A binder for this site has to satisfy two neighbors that want opposite things. One part of the surface is greasy, built from leucines and a phenylalanine, and rewards nonpolar side chains that shut out water. Right beside it sit arginines and a glutamine, which call for charge and hydrogen bonds. The target is an HTH luxR-type domain-containing protein from Streptomyces, and domains of this family typically bind DNA. Everything reported here, structures and rankings alike, comes from computation; none of it has been measured.

Target sequence: MGGCSPEAELTAREYQVLNHLGAGLTQRQVARRLEISPHTVDTYVKRIRKKIGPGNKAHLAQATFLQLL

Starting design, a minibinder of 82 residues: LHNLEGYDEEELRSMLANYFGVFGAMLDELIRMGKERGIAGIRRRYPEYRRRAARARSPAELRRILREMARDFKRLLEIQAQ

The two are predicted to dock like this:
């Protein structure tokens, strides 16, 4: 089991990836915007999931939606 | 995500598709909660947003639709909290 502790923080790049995906950009679009490969985006997604869990996509999408105001 | 001007048309359409899903799910939830009468106006606007997005010819039109939808969505959240 290993007694998981919440990991403290996402890196700045990880936050960028998470926010773009939450707003609804595809991984390909995120890759293009950040000038990295889609494989690298997938690697970031896996690291984010390890740090904070799979998360609640609906809550993330709602939060990004309200940011448009 | 304050500045929608930085997104191109393909990205804005991806965002619209995401937010149509979020918006529709919230409408369904509020109907299940018995709040159908309070959201009737916004429910009528939902298909109008979809038609406008399908016919939009510029990123500026897509950005206006996104912002209008976000304002309606904020109202839906206020109704949810009642």
């Amino acid at each position: 089991m290993g007694g998981c502790s919440p990991e403290a923080e996402l890196t700045a790049r990880e936050y960028q990836v998470l926010n773009h995906l939450g707003a609804g950009l595809t991984q390909r679009q995120v890759a293009r915007r950040l000038e990295i490969s889609p494989h690298t985006v997938d690697t970031y997604v896996k690291r984010i999931r390890k740090k904070i869990g799979p998360g609640n996509k609906a809550h993330l999408a709602q939060a990004t939606f309200l940011q448009l105001l | 995500l304050h500045n929608l001007e930085g997104y191109d048309e393909e990205e804005l359409r991806s965002m619209l598709a995401n937010y149509f899903g979020v918006f529709g799910a919230m409408l369904d939830e509020l109907i299940r909660m018995g709040k159908e009468r309070g959201i009737a106006g916004i429910r009528r606007r939902y298909p109008e947003y979809r038609r406008r997005a399908a016919r939009a010819r510029s990123p500026a039109e897509l950005r206006r639709i996104l912002r209008e939808m976000a304002r309606d969505f904020k109202r839906l959240l206020e109704i949810q909290a009642q």

The binder meets the target with an N-terminal loop, helix 1 and helix 3. In the loop, the binder's L1 lies against the target's T64, L4 against L68, and Y7 against L25 and R33, while the backbone of G6 hydrogen-bonds to R33. On helix 1, E10 pairs with R28 and R32, E11 with R33, and S14 hydrogen-bonds to Q29. Further along, N18 and Y19 reach A23, and Y19 and F23 reach F65. Helix 3 brings M69, A70, R71, F73 and K74 to the greasy end around F65, L66 and L69. This is the first working design.

The first mutant carries Y7F, E10D and S14D. It ranks far lower, and the working design stands. In the working design, Y7 packs against L25 and R33, E10 pairs with R28 and R32, and S14 hydrogen-bonds to Q29. With all three swaps the model finds no complex it trusts, so there are no new contacts to read. Shortening the acid at 10 may cost reach toward the arginines, but the three swaps cannot be separated.

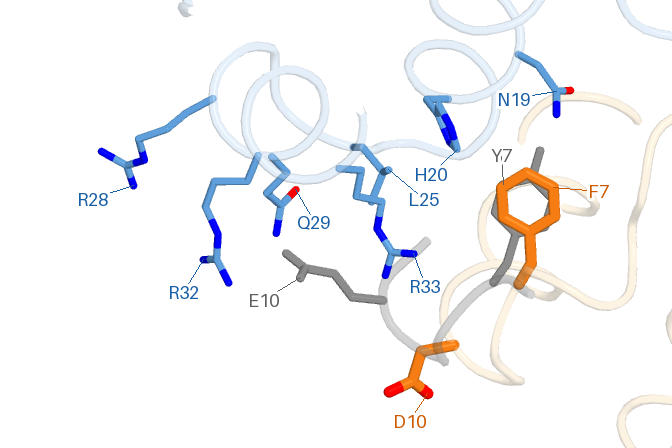
Y7F and E10D on the binder, old side chains gray and new ones orange, with the target's N19, H20, L25, R28, Q29, R32 and R33 in blue. The close-ups each come from a single predicted structure, whose polar contacts are dashed; a bond that most other predictions lack is treated as absent in the text.

Next come E11D, Y19F and A70L. This mutant is predicted to be badly damaged, and nothing is carried forward. E11 had packed on L25 and Q29 while pairing with R33; Y19 had joined packing on A23 and F65 to hydrogen bonds with T64 and the backbone of F65; A70 had sat against F65 and L69. The predicted complex is lost. Phenylalanine keeps the ring at 19 but has no hydroxyl to hydrogen-bond with, a likely handicap, though the larger side chain at 70 could also be to blame.

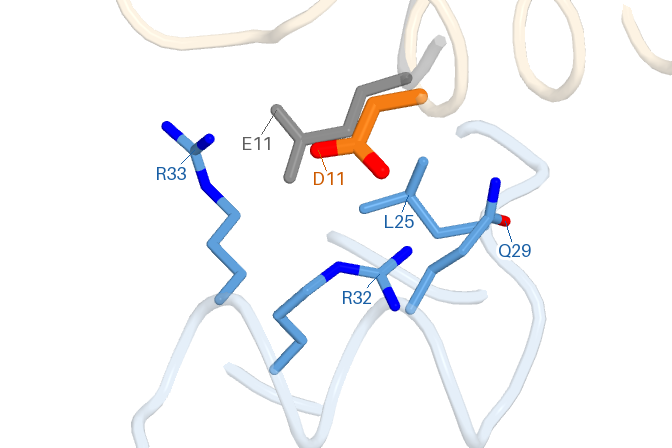
E11D on the binder, with the target's L25, Q29, R32 and R33.

E11L, Y19S and M26L follow, again on the unchanged working design. The result is computed to be strongly unfavorable. Leucine at 11 gives up the charge that pairs with R33, and serine at 19 gives up the ring that covers A23 and F65. M26, also on helix 1, only grazes Q62 to begin with. No reliable pose emerges, and the loss of an acid beside an arginine is a plausible contributor.

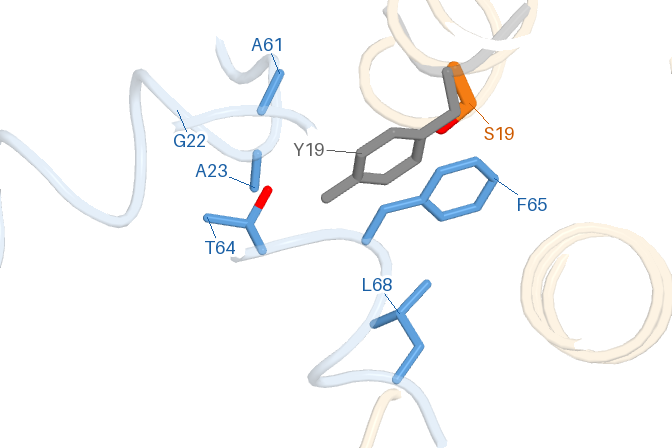
Y19S, laid onto the earlier design's pose, with the target's G22, A23, A61, T64, F65 and L68.

The next mutant combines G6N, E9I and I42L. It comes out level with the working design, so the swaps are tolerated but not adopted. N6 still hydrogen-bonds to R33 through its backbone, as G6 does, and a contact made by the backbone need not depend on the side chain. Positions 9 and 42 have no lasting contact with the target before or after. Elsewhere, the salt bridge to R32 passes from the binder's E10 to its D8, and V22 comes to rest on F65.

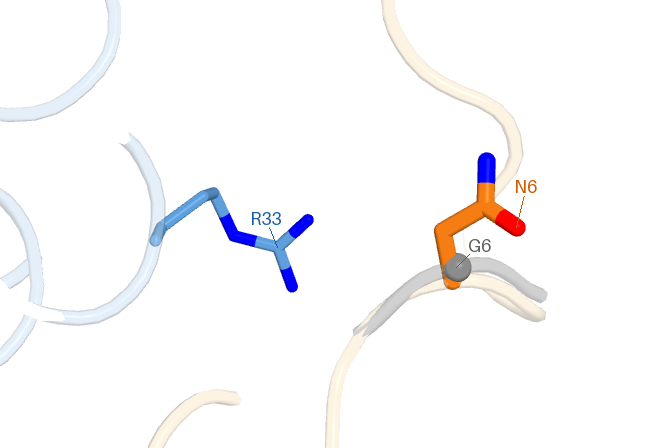
G6N on the binder's loop, with the target's R33.

E11F, S14G and R71N are tried together. The mutant is expected to be a much weaker binder, and the working design is kept. E11 loses its charge to an aromatic ring, S14 loses the side chain that hydrogen-bonds to Q29, and R71, which lies along L69 from helix 3, becomes a shorter polar residue. The prediction offers no dependable placement of the binder. Glycine has no side chain with which to replace the serine's bond, but the other two swaps may matter as much.

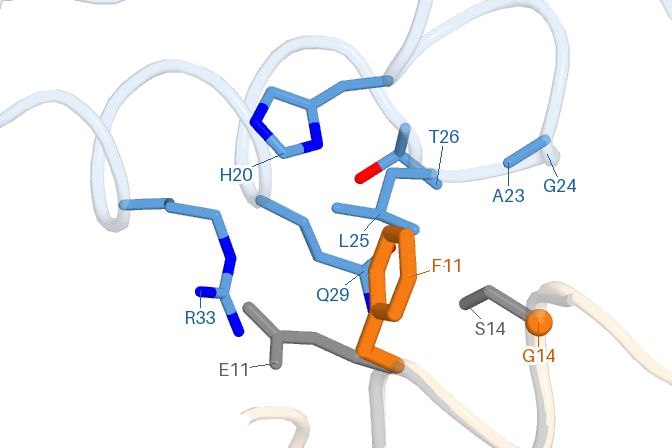
E11F and S14G, laid onto the earlier design's pose, with the target's H20, A23, G24, L25, T26, Q29 and R33.

Now E11D returns, this time with M26K and F73Y. The mutant ranks higher, and all three swaps enter the working design. D11 still packs on L25, hydrogen-bonds to Q29, and pairs with both R32 and R33, where E11 paired with R33 alone. Y73 keeps the packing of F73 on Q62 and F65 and adds a hydrogen bond to Q62, which a tyrosine's hydroxyl makes possible. K26 grazes Q62 just as M26 did. D8 also gains a salt bridge with R32, and A70 touches L68. Which swap helps most is not resolved, but E11D is clearly acceptable in this company, which turns suspicion for the earlier failure toward Y19F or A70L.

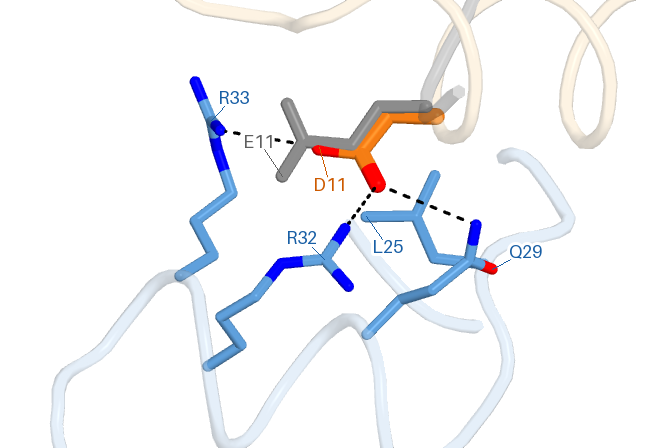
E11D on helix 1 of the binder, with the target's L25, Q29, R32 and R33.

On this new working design, the swaps are L1F, D8Y and E10Q. The mutant ranks far lower and is set aside. L1 had been touching A23, T64 and Q67; F1 sits on Q67 and L68 instead. D8 and E10 had both paired with R32. Y8 merely packs on that arginine, and Q10 keeps only its backbone hydrogen bond to Q29. Two negative charges facing R32 are gone, which probably weakens the polar side of the interface, while A70 also loses L68.

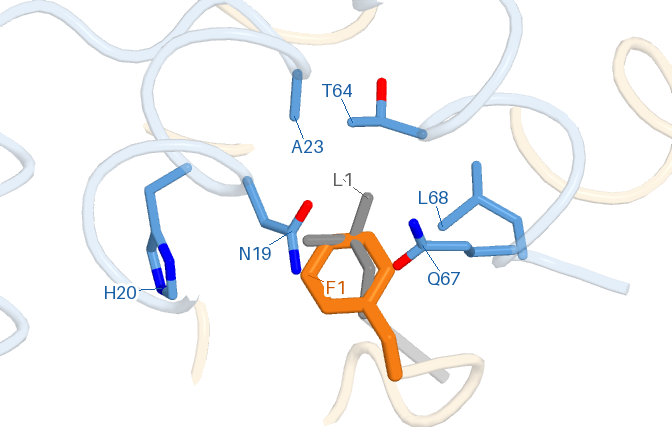
L1F at the start of the binder, with the target's N19, H20, A23, T64, Q67 and L68.

S14N, G24R and Y73F make up the next mutant. It is predicted to be heavily damaging, so Y73 and its neighbors stay. F73 still packs on Q62 and F65 but no longer hydrogen-bonds to Q62, as expected when the hydroxyl goes. N14 only brushes A23 and Q29, where S14 had hydrogen-bonded to Q29. Position 24 has no steady contact either way. Beyond the swapped sites, E10 loses both its backbone bond to Q29 and its salt bridge with R32, and M15 leaves L25, so the whole polar side loosens.

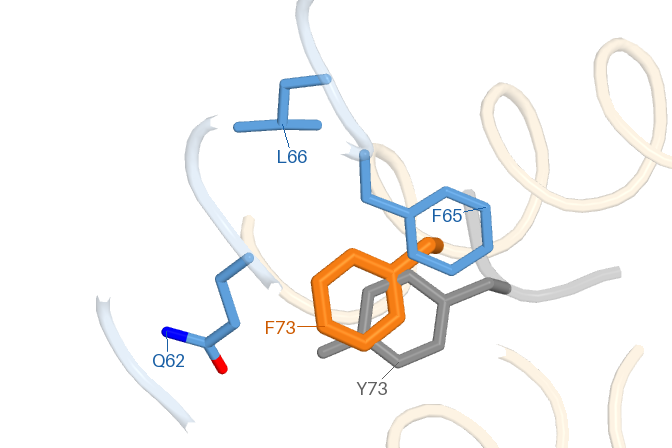
Y73F on helix 3 of the binder, with the target's Q62, F65 and L66.

Y7F, D11E and S14N come next. The mutant is expected to be a weaker binder, though the drop is smaller than most so far. In the working design Y7 hydrogen-bonds to H20 and packs on H20, L25 and R33; F7 keeps L25 and R33 but loses H20. E11 holds both arginines and trades its hydrogen bond with Q29 for packing. N14 keeps the bond to Q29 here. E10 again loses Q29 and R32, and Y19 loses the backbone of F65. The missing hydroxyl at 7 fits the lost bond to H20, but cannot explain everything.

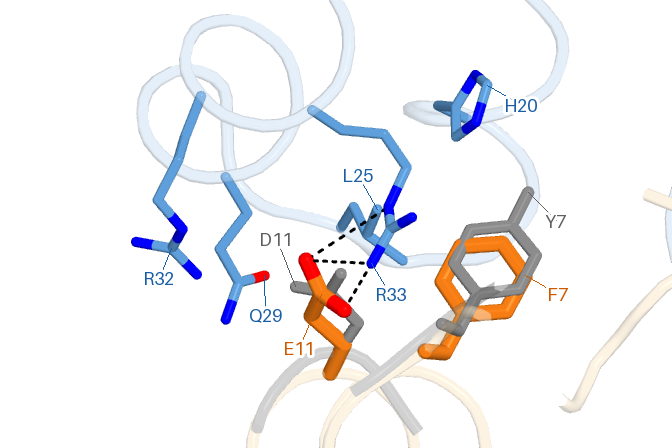
D11E and Y7F on the binder, with the target's H20, L25, Q29, R32 and R33.

Y7F appears once more, now beside F23H and R71M. This mutant is computed to be very unfavorable, and the working design is unchanged. F23 packs on the target's F65, and R71 on L69. After the swaps the model commits to no arrangement. Histidine is smaller and more polar than phenylalanine, a poor exchange against an aromatic partner, though Y7F may share the blame.

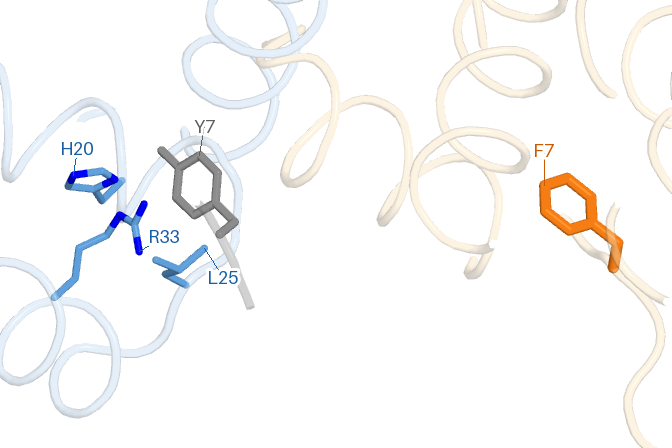
Y7F, laid onto the earlier design's pose, with the target's H20, L25 and R33.

L1I, P59L and R71M are introduced together. The mutant is predicted to be advantageous, and it becomes the working design with all three swaps. I1 now packs on N19, A23, T64 and L68 and forms a backbone hydrogen bond to Q67, a wider footing than L1 had. M71 lies on L69 as R71 did, but without a charge, which should suit a leucine better. Position 59 on helix 3 has no steady contact in either version, so any effect there would have to be indirect. The gain belongs to the group, yet R71M is evidently acceptable, so Y7F or F23H is the likelier culprit in the previous mutant.

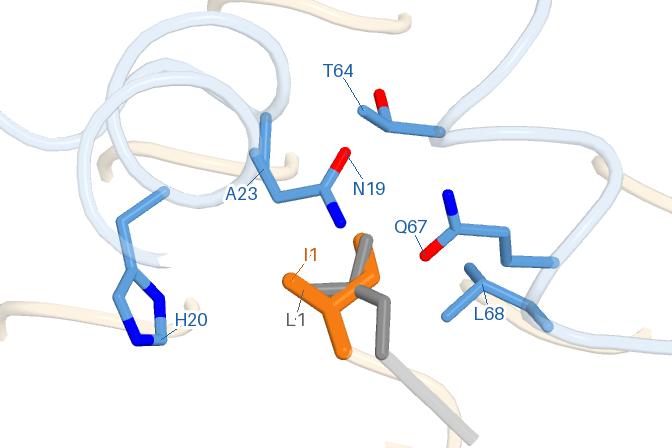
L1I at the start of the binder, with the target's N19, H20, A23, T64, Q67 and L68.

I1L, H2N and D11E are tried on the new working design. The mutant ranks far lower. L1 does no more than skim N19, Q67 and L68, where I1 had packed broadly and bonded to Q67. N2 lightly meets Q67 and L68, little different from H2. E11 keeps L25 but pairs with R33 instead of R32 and loses its hydrogen bond to Q29. Leucine and isoleucine are equally greasy, so polarity cannot account for the change at position 1; side-chain shape may.

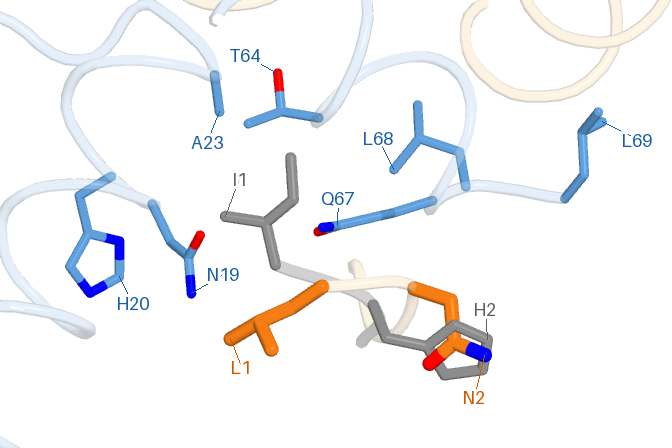
I1L and H2N at the start of the binder, with the target's N19, H20, A23, T64, Q67, L68 and L69.

The swaps G6D, S14N and Y19H are made next. Together they are predicted to be severely damaging, and none is retained. G6 offers its backbone to R33, S14 bonds to Q29, and Y19 combines ring packing on A23 and F65 with hydrogen bonds to T64 and the backbone of F65. The modelled complex dissolves. Histidine has a smaller ring than tyrosine and no hydroxyl, so it probably fills the role at 19 poorly, but the trio leaves the cause open.

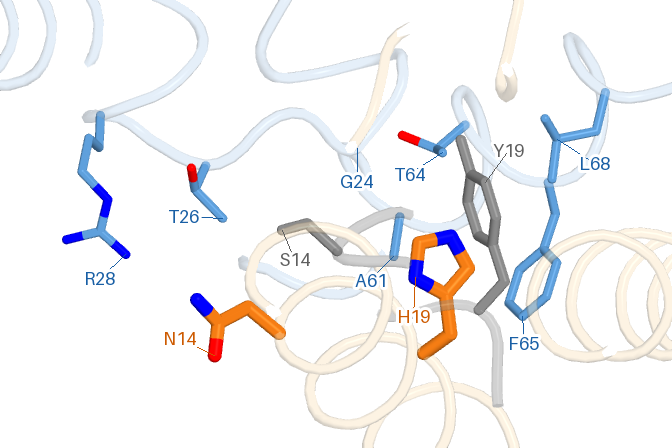
Y19H and S14N on helix 1 of the binder, with the target's G24, T26, R28, A61, T64, F65 and L68.

I1V, N18P and L66I form another mutant. It is expected to be a far weaker binder. N18 uses its side chain to hydrogen-bond to the backbone of G22 and A23 and also packs on A23 and G24; L66, on helix 3, packs on L68. No credible pose remains. Proline cannot supply the asparagine's side-chain bonds and tends to disrupt a helix, which makes N18P the most obvious suspect, though not a proven one.

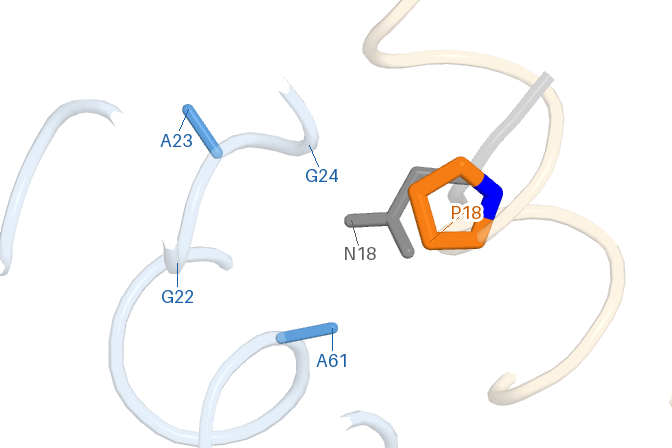
N18P on helix 1 of the binder, with the target's G22, A23, G24 and A61.

With I1V kept company by Y7L and E10Q, the mutant again ranks far lower. V1 has only a faint touch on Q67 and L68. L7 abandons H20, L25 and R33 and packs on Q16. Q10 loses Q29 and the salt bridge with R32, keeping a slight touch on R33. M15 leaves L25, while K74 gains L66. Leucine lacks both the ring and the hydroxyl of tyrosine, which may be why the loop does not hold its place.

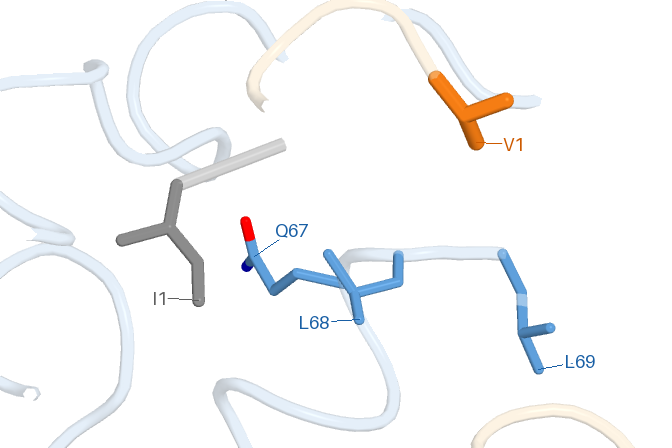
I1V, with the old binder laid onto the new pose, and the target's Q67, L68 and L69.

H2N, Y7F and D11E are combined on the same working design. The mutant is computed to be unfavorable, by a plain rather than a large margin. F7 still packs on H20, L25 and R33 but loses the hydrogen bond to H20. E11 packs on L25 and Q29 and reaches both R32 and R33, yet no longer hydrogen-bonds to Q29. N2 grazes Q67 as H2 did, and I1 adds H20. Most contacts survive, so the lost hydrogen bonds are the clearest candidates. The comparison also teaches something about position 1: H2N and D11E fell much further when I1L was with them, so I1 is probably worth keeping.

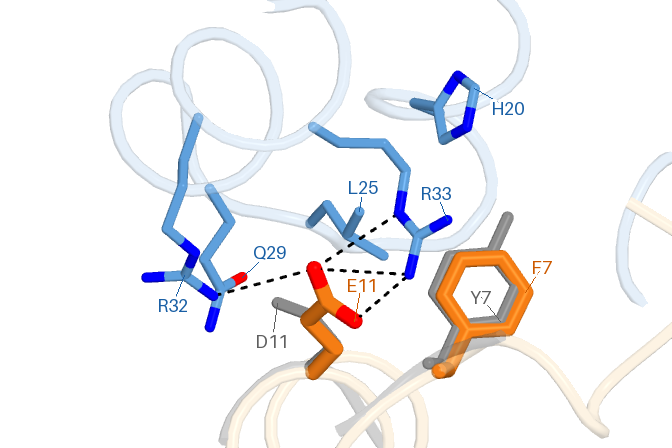
D11E and Y7F on the binder, with the target's H20, L25, Q29, R32 and R33.

E10Y, S14T and R67F are then tested. The mutant is predicted to be strongly damaging, and the working design remains. T14 keeps the hydrogen bond to Q29 and adds packing on L25 and Q29, and F67 packs on L69 where R67 barely reached L68 and L69. Y10, however, only packs on Q29, without the backbone bond or the salt bridge to R32. Extra greasy contact apparently does not repay a lost charge pair.

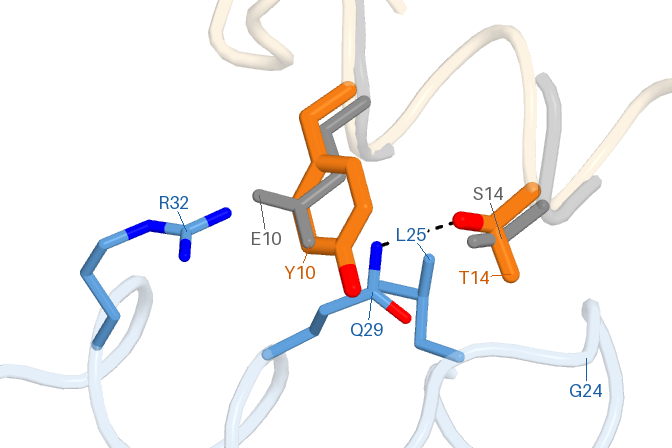
S14T and E10Y on helix 1 of the binder, with the target's G24, L25, Q29 and R32.

L4K, R67S and M69V are the next swaps. The mutant ranks far lower and is not carried forward. L4 packs on L68 and M69 on F65, while R67 has only a loose hold near L68 and L69. With the swaps in place, the prediction no longer supports a defined interface. A lysine's charge is a poor match for a leucine, so L4K is a reasonable suspect, but the shorter side chain at 69 could contribute.

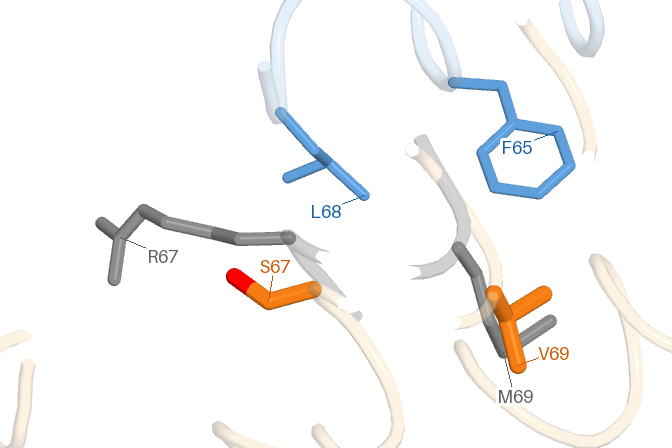
M69V and R67S on helix 3 of the binder, with the target's F65 and L68.

That leaves the design with L1I, E11D, M26K, P59L, R71M and F73Y as the best overall. It ranks far above the starting design, and its interface is predicted with confidence, though whether it binds in reality is unknown.

Best design: IHNLEGYDEEDLRSMLANYFGVFGAKLDELIRMGKERGIAGIRRRYPEYRRRAARARSLAELRRILREMAMDYKRLLEIQAQ

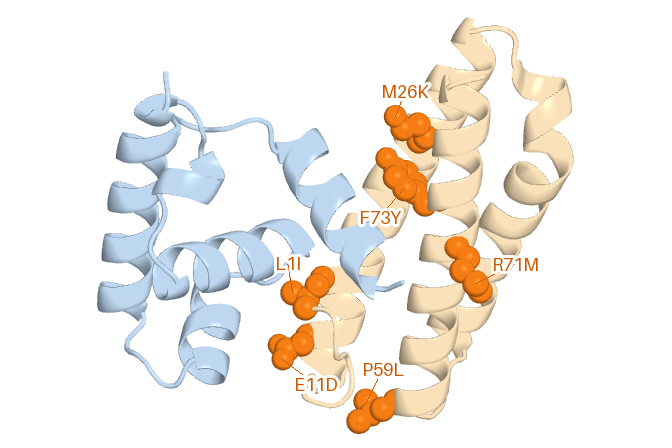
The whole final complex, target pale blue and binder pale orange, with the side chains that differ from the start shown as orange spheres.

What the predictions favor for this target is a binder that answers each half of the site in kind. Facing R32 and R33, they favor acids on the loop and the start of helix 1: D8, E10 and D11. Every mutant that changes E10 falls far, always with other swaps alongside, and aspartate at 11 appears in the best design while glutamate there appears only in mutants that lose ground. Near Q29, a small hydroxyl residue at 14 is the safe choice; threonine and asparagine can keep the bond, but no mutant carrying them does well.

Tyrosine suits positions 7, 19 and 73, where a ring packs and a hydroxyl can hydrogen-bond, to H20, to T64 and the backbone of F65, and to Q62 respectively. Phenylalanine at any of the three shows up in losing mutants, although never alone. N18 is best left as it is, for its bonds to the backbone of G22 and A23.

Around F65, L68 and L69, the predictions favor nonpolar side chains: isoleucine at 1, leucine at 4 and 66, phenylalanine at 23, and methionine at 69 and 71. Isoleucine at 1 has the best support of these, while the rest rest on grouped swaps or on contacts alone. What to avoid is removing an acid that faces the arginines, stripping hydroxyls from the tyrosines, placing charge against the leucines, or counting on added greasy contact to make up for a lost polar one.